Redesigning a minibinder against a polyhydroxyalkanoic acid system protein

The target is a polyhydroxyalkanoic acid system family protein from Candidatus Accumulibacter.

Target sequence: MSDIIIRRQHGKSLAEARASAEHMASELNEEFDLSYHWDGDVMRFKRPGVAGDLSVDDQQVALNIRLGFLLFALKPTIEREIHRFFDENFPS

Starting binder: SSESFLERLEEFLSTLMTEVLDLLRRRREEEEEEEEEEEEEEEEIEEEVRELFERLFRFLSRFAENGDPIGVIFAIIAIIIALARLLQ

The predicted pose of the binder on its target:
Amino acid sequence: MSDIIIRRQHGKSLAEARASAEHMASELNEEFDLSYHWDGDVMRFKRPGVAGDLSVDDQQVALNIRLGFLLFALKPTIEREIHRFFDENFPS
Amino acid sequence: SSESFLERLEEFLSTLMTEVLDLLRRRREEEEEEEEEEEEEEEEIEEEVRELFERLFRFLSRFAENGDPIGVIFAIIAIIIALARLLQ
């Protein structure tokens, strides 16, 4: 179902992580017109070609992204570079 | 360090930008539209891609200052949304 799955420890309290995520979501809405809403501690977002969710608990943040047809040709590159970037900067 | 993180972010974005540009060039070569008019159009599109990635880097560098996994995850969301808009 998800094309990109990333899970990392955030090193914050749940309240801090939740507030940080909302702050960044609001900035993405302003800069890139991200449509999103919260369902408890799960943020759901979508636009043509991309849908996903971000969940927050007291230890981890988890991202699940589903890529549509428009990004199909770039999917292997996106998956590879995202995971490489996280593995080099945030060892799990 | 934040400098190492910013270098890796720049490499990440540069790699993605190169792949997007390569994809667009291959699509135009397959259509066999390499006339002068199409060269001007291609240059405009490639400049738009470069400007998008510069805008992404400036926006995301604010998150990179903290080295925060949540910030990096939102950087990924921003990149993917921007790419979807560009290719739409």

All structures and binding changes here are computed predictions, not measurements.

1. What does F5Y/L16F/A84P/L87F do to the starting binder? In helix 1, F5 touches target F85, N89 and F90, and L16 grazes T77 and I78; in helix 3, A84 and L87 lie loosely beside target L70 and L71. Predicted binding is essentially unchanged, so the start remains the current lead. F16, P84 and F87 make firmer contacts, but Y5 loses target F90 and binder Q88 loses its hydrogen bond to target R47. These effects may cancel.

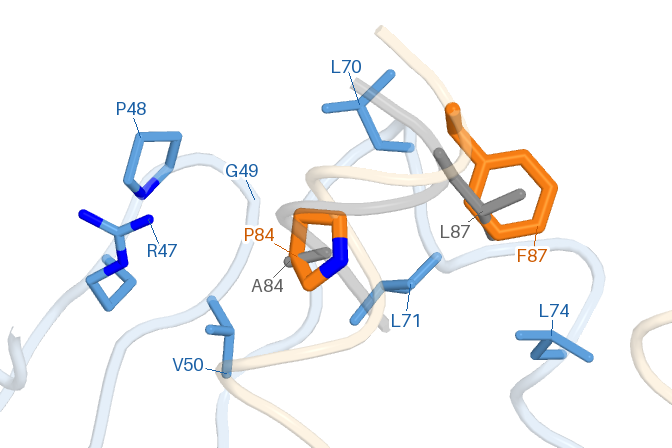
A84P and L87F near target P48, L71 and L74, with old side chains gray, new ones orange and target residues blue. Each close-up shows one of several predicted models, with close polar atoms joined by dashes; the text goes by what most predictions agree on, which may be fewer bonds.

2. How does V72A fare? V72, in helix 3, rests against target F85, F86 and F90. Predicted binding is improved, and this candidate becomes the current lead. Alanine keeps F86 and F90, and its smaller size may let the helix settle more comfortably against these rings.

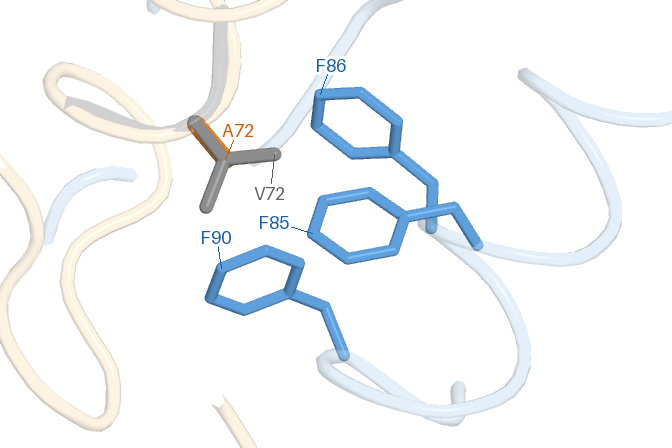
V72A beside target F85, F86 and F90.

3. What about I76V, one turn along? I76 meets target L63, I82 and F86. Predicted binding is about the same, and the replacement is dropped. Valine reaches the same partners, so the extra methyl group seems dispensable.

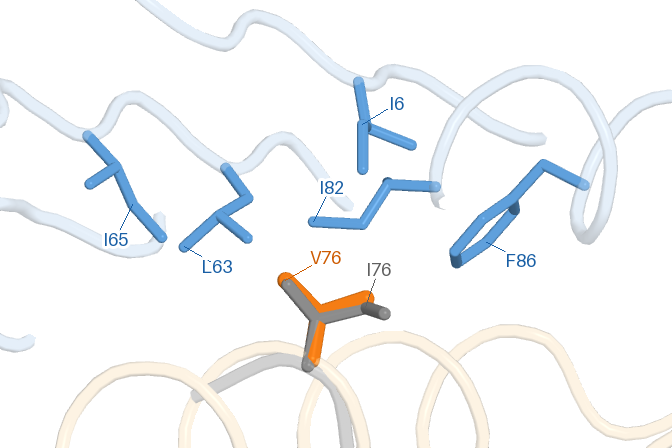
I76V among target L63, I82 and F86.

4. What happens with L87N? Near the end of helix 3, L87 brushes target L70, L71 and L74. The replacement is predicted to weaken binding and is discarded. Asparagine contacts only L70, and binder L23, A78 and A82 lose contacts elsewhere. A polar amide is probably a poor match for this leucine patch.

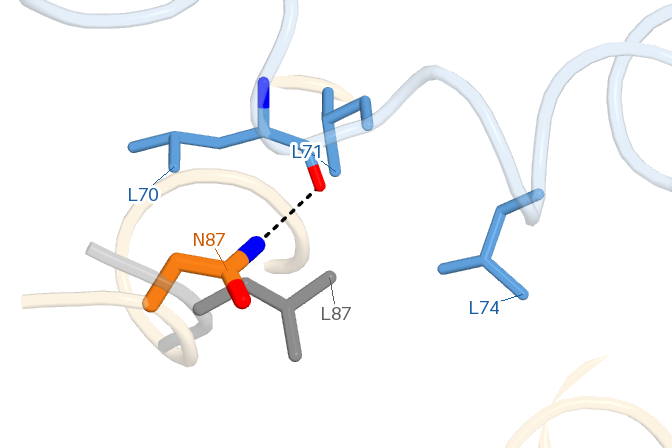
L87N beside target L70, L71 and L74.

5. How does helix 1 respond to E19P? E19 lies against target T77. This candidate is predicted to bind worse, so the current lead stays. P19 touches target L74 instead, while binder F5 and L9 lose contacts. Proline lacks a backbone NH and may distort the helix.

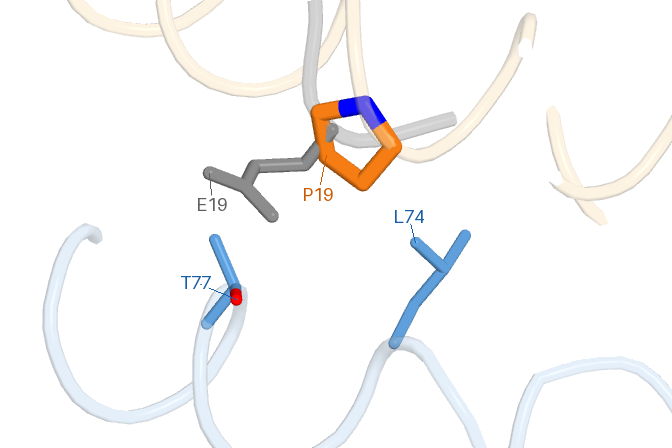
E19P near target L74 and T77.

6. What does F5A/R8K/F12E/E19R do to the same helix? Binder F5, R8 and F12 all touch target F85, R8 forms a salt bridge with E88, and E19 meets T77. Predicted binding is sharply reduced, and the set is rejected. A5 and K8 hardly reach the target, while E12 sits near target E81 and R19 near target R80. Lost aromatic contact and charge repulsion are both plausible causes, but cannot be separated.

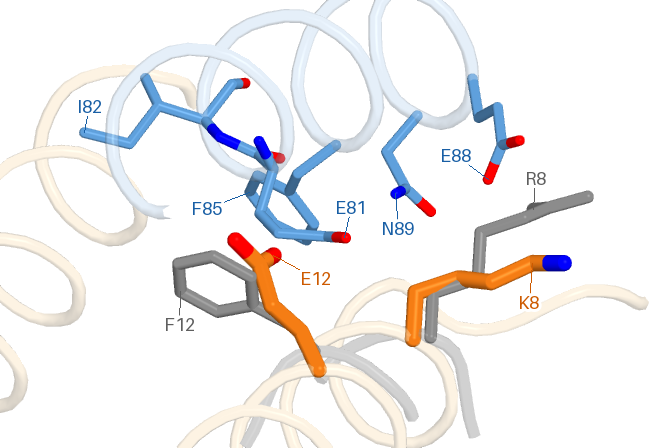
F12E and R8K facing target E81, F85 and E88.

7. What comes of I80V? In helix 3, I80 nestles among target V50, I65, L67 and I78. Predicted binding is roughly unchanged, and isoleucine stays. Valine keeps V50 and L67, apparently enough hydrophobic contact for this pocket.

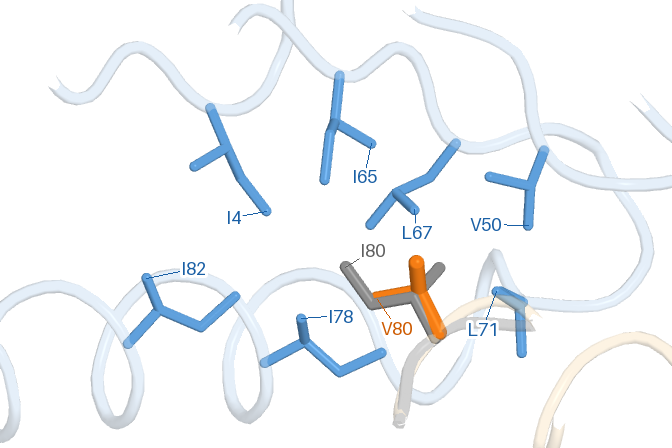
I80V among target V50, I65, L67 and I78.

8. How does R55K compare? R55, in helix 2, touches target F32 and makes both a salt bridge and a backbone hydrogen bond with E31. Predicted binding holds steady, and the current lead stands. Lysine loses the hydrogen bond and F32 but keeps the salt bridge, so either positive side chain seems to serve.

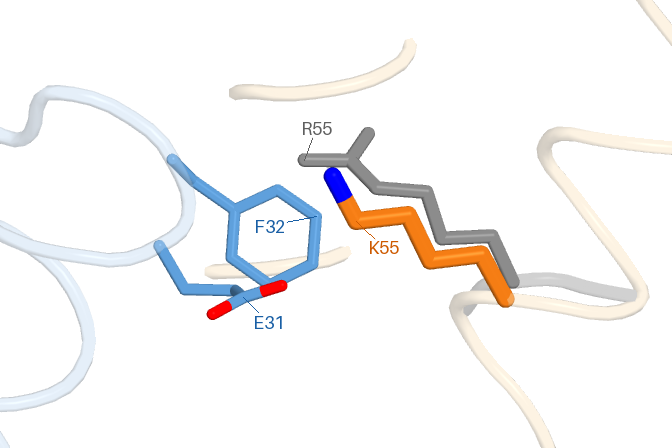
R55K beside target E31 and F32.

9. What follows from E19D/F59A/I76V/Q88E? E19 meets target T77; F59, in helix 2, covers E27, L28, E31 and F32; I76 touches L63, I82 and F86; and terminal Q88 hydrogen-bonds to R47. The combination is predicted to bind worse and is dropped. D19 and E88 form salt bridges with target R80 and R47, but D19 also nears target E81, and A59 gives up almost all contact. Since I76V was neutral alone, suspicion falls on the others.

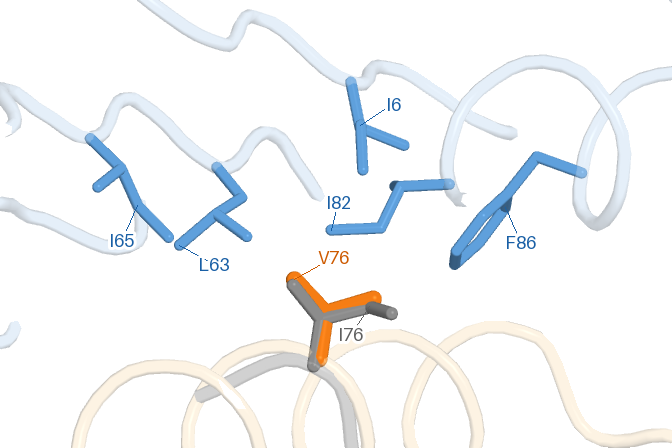
I76V near target L63, I82 and F86.

10. What is the effect of I81A? I81, in helix 3, contacts target L34, R47 and V50. Predicted binding is about level, so the replacement is not kept. Alanine touches target F32 and R47, suggesting that bulk is optional here.

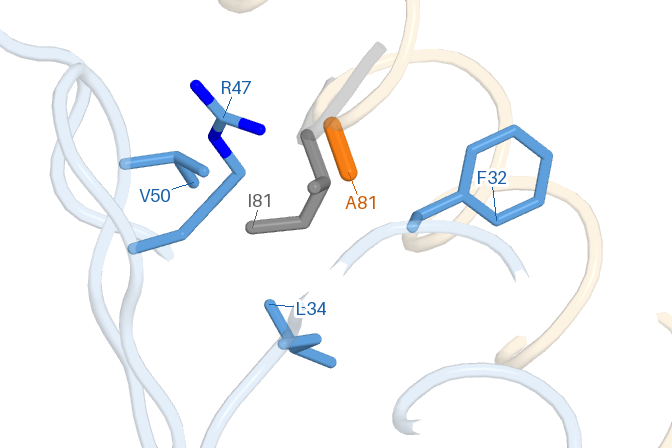
I81A near target F32, L34, R47 and V50.

11. And A82M, next door? A82 rests on target F32. Predicted binding is essentially unchanged, and alanine stays. Methionine finds no stable partner, so its added length seems to offer nothing.

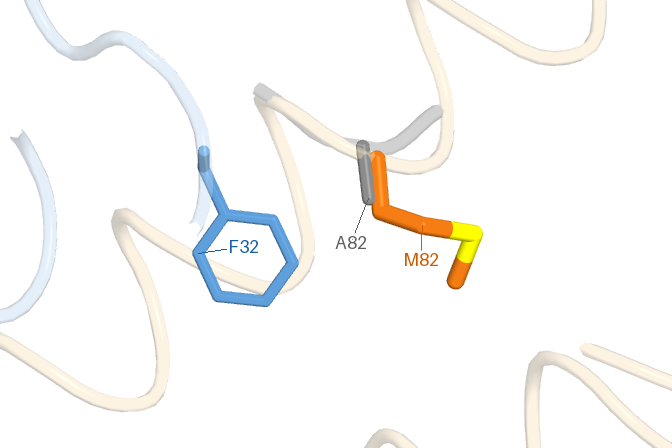
A82M near target F32.

12. How does E19A turn out? E19 of helix 1 still lies against target T77. This replacement is predicted to strengthen binding and joins V72A in the current lead. Alanine only skims target L74 and T77, while binder R8 gains a hydrogen bond to target N89. Local contacts do not explain the gain, though alanine favors a helix, unlike proline, and puts no charge near target R80 and E81.

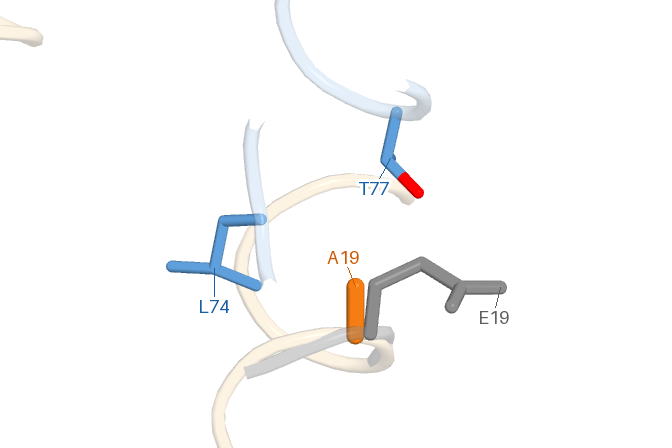
E19A near target L74 and T77.

13. What does F63K bring? F63, in helix 2, lies across target M24, E27 and L28. Predicted binding is much the same, so phenylalanine stays. Lysine loses L28 and forms a salt bridge with target E27 as binder R62 loses its own, so the gain and losses may offset each other.

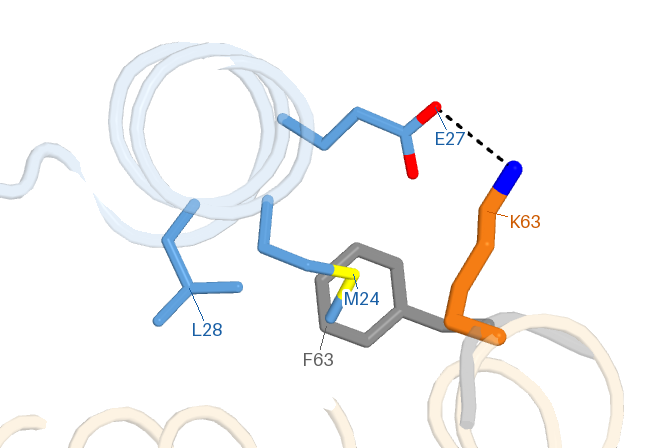
F63K beside target M24, E27 and L28.

14. What happens with R85A? Late in helix 3, R85 has only glancing contact with target F32, D33 and R47. Predicted binding is about unchanged, and the current lead stands. Alanine merely brushes R47; the arginine was probably contributing little.

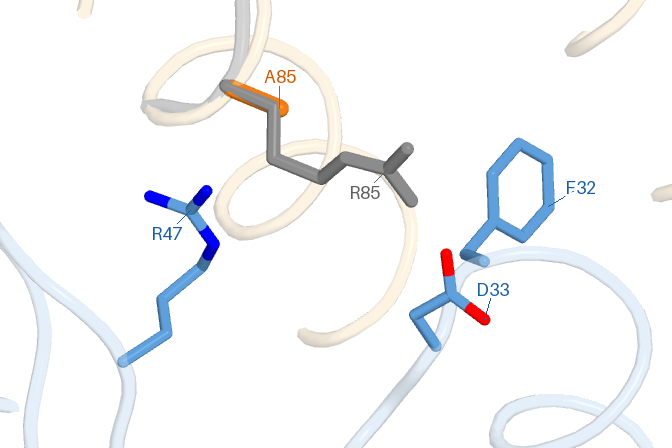
R85A near target F32, D33 and R47.

15. How does F5L/F59L/F74M/L87I perform? F5 touches target F85 and N89, F59 covers E27, L28, E31 and F32, and L87 skirts the leucine patch. F74, in helix 3, sits among target A21, M24, A25, L28, M43 and L54. Predicted binding is roughly unchanged, and none is adopted. L59 keeps only F32 and M74 only M24 and A25, while L5 adds F90 and I87 meets the leucines more firmly. All remain hydrophobic, which may explain the tolerance.

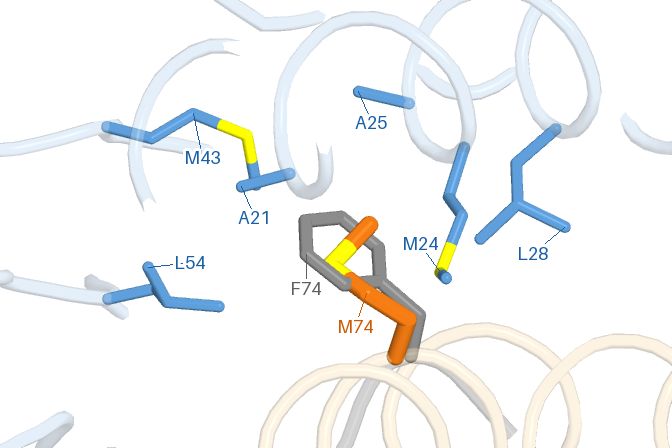
F74M among target A21, M24, A25, L28 and M43.

16. What about I70V? At the start of helix 3, I70 contacts target H10, K12, A17, A21 and V61. Predicted binding stays about the same, and isoleucine is retained. Valine keeps A21 and V61, which may be the contacts that matter.

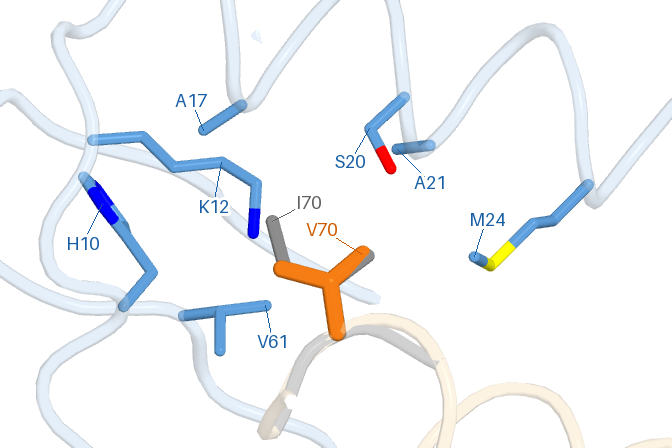
I70V near target H10, K12, A17, A21 and V61.

17. What does F59Y change? In helix 2, F59 spans target E27, L28, E31 and F32. Predicted binding is essentially unchanged, so the current lead stays. Tyrosine keeps all but E27, and this partly polar surface seems to have room for a hydroxyl.

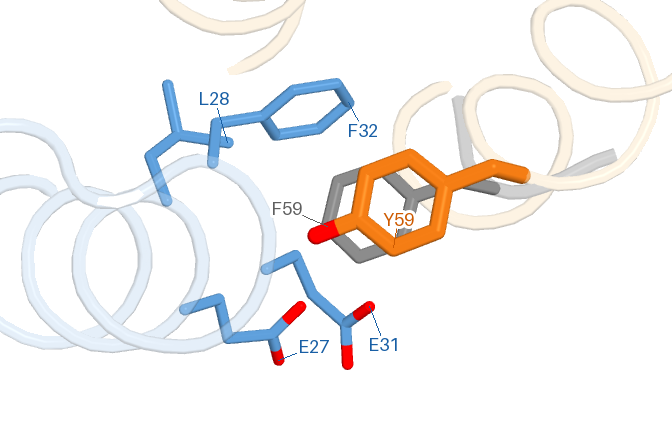
F59Y beside target E27, L28, E31 and F32.

18. How does the same swap play out as F12Y? In helix 1, F12 sits against target E81, I82 and F85. This candidate is predicted to bind far worse and is rejected. Tyrosine has the same partners, but binder R8 loses contacts with target F85 and E88. The contacts hardly explain so large a drop; perhaps the site cannot accommodate a polar group, which would also fit the candidate containing F12E.

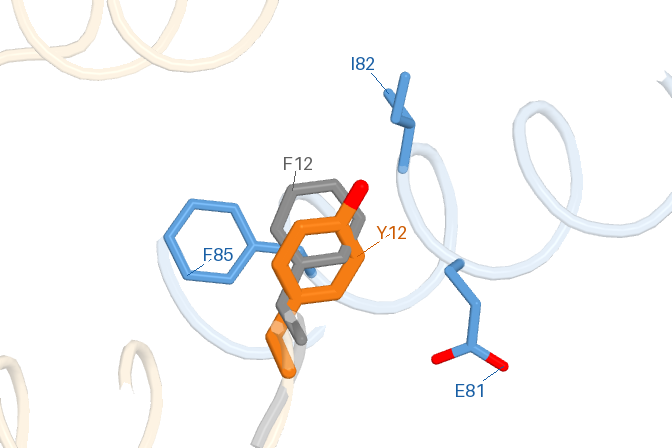
F12Y against target E81, I82 and F85.

19. What results from F59Q/I73A/F74M/I81S? In helix 2, F59 covers target E27, L28, E31 and F32. In helix 3, I73 touches target I6, L54, V61, L63 and F86, F74 fills the pocket around M24, and I81 meets L34 and R47. Predicted binding is improved, and this becomes the current lead. Q59 keeps E31 and F32, A73 keeps L63, M74 contacts M24, A25, L28 and M43, and S81 hardly reaches the target. Less bulk may let helix 3 seat better, but no single replacement can be credited.

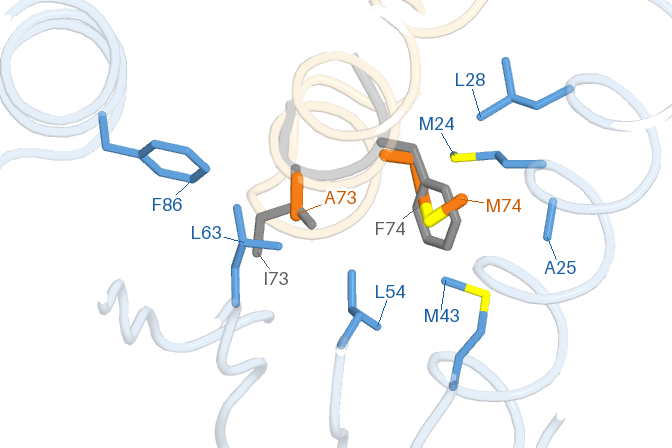
F74M and I73A near target M24, L28, M43 and L63.

That candidate is the best overall. It carries E19A/F59Q/V72A/I73A/F74M/I81S and is predicted to bind far better than the start, with a confidently modelled interface.

Final binder: SSESFLERLEEFLSTLMTAVLDLLRRRREEEEEEEEEEEEEEEEIEEEVRELFERLFRQLSRFAENGDPIGAAMAIIAIISALARLLQ

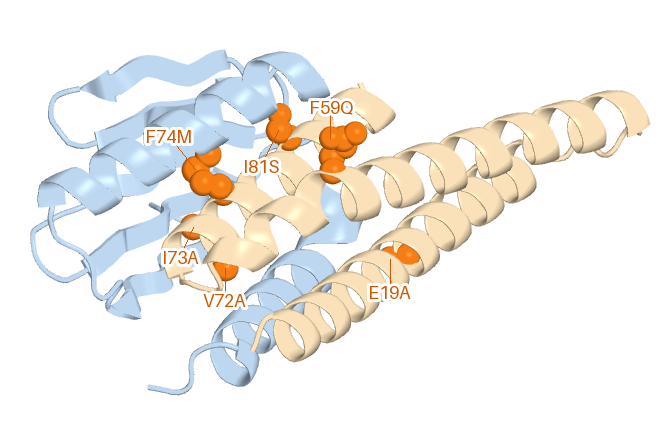
The final complex, with the target pale blue, the binder pale orange and side chains that differ from the start as orange spheres.

The predictions favor a hydrophobic but not bulky helix 3. Binder positions 70, 74, 76, 77 and 80 carry this face, meeting target residues such as M24, L28, V50, L63 and I82. Valine suffices at 70, 76 or 80, and alanine is preferred to valine at 72. A73, M74 and S81 are favored only as a set with Q59. Position 87 does better hydrophobic than as asparagine.

On helix 1, the predictions favor phenylalanine at 12 and alanine at 19, with F5 and R8 lying against target F85 and R8 pairing with E88. Helix 2 is more forgiving, offering positive side chains at 55 and 62 to target E31 and E27. The main things to avoid are tyrosine at 12, proline at 19 and stripping helix 1 of its aromatic side chains while placing like charges opposite target R80 and E81.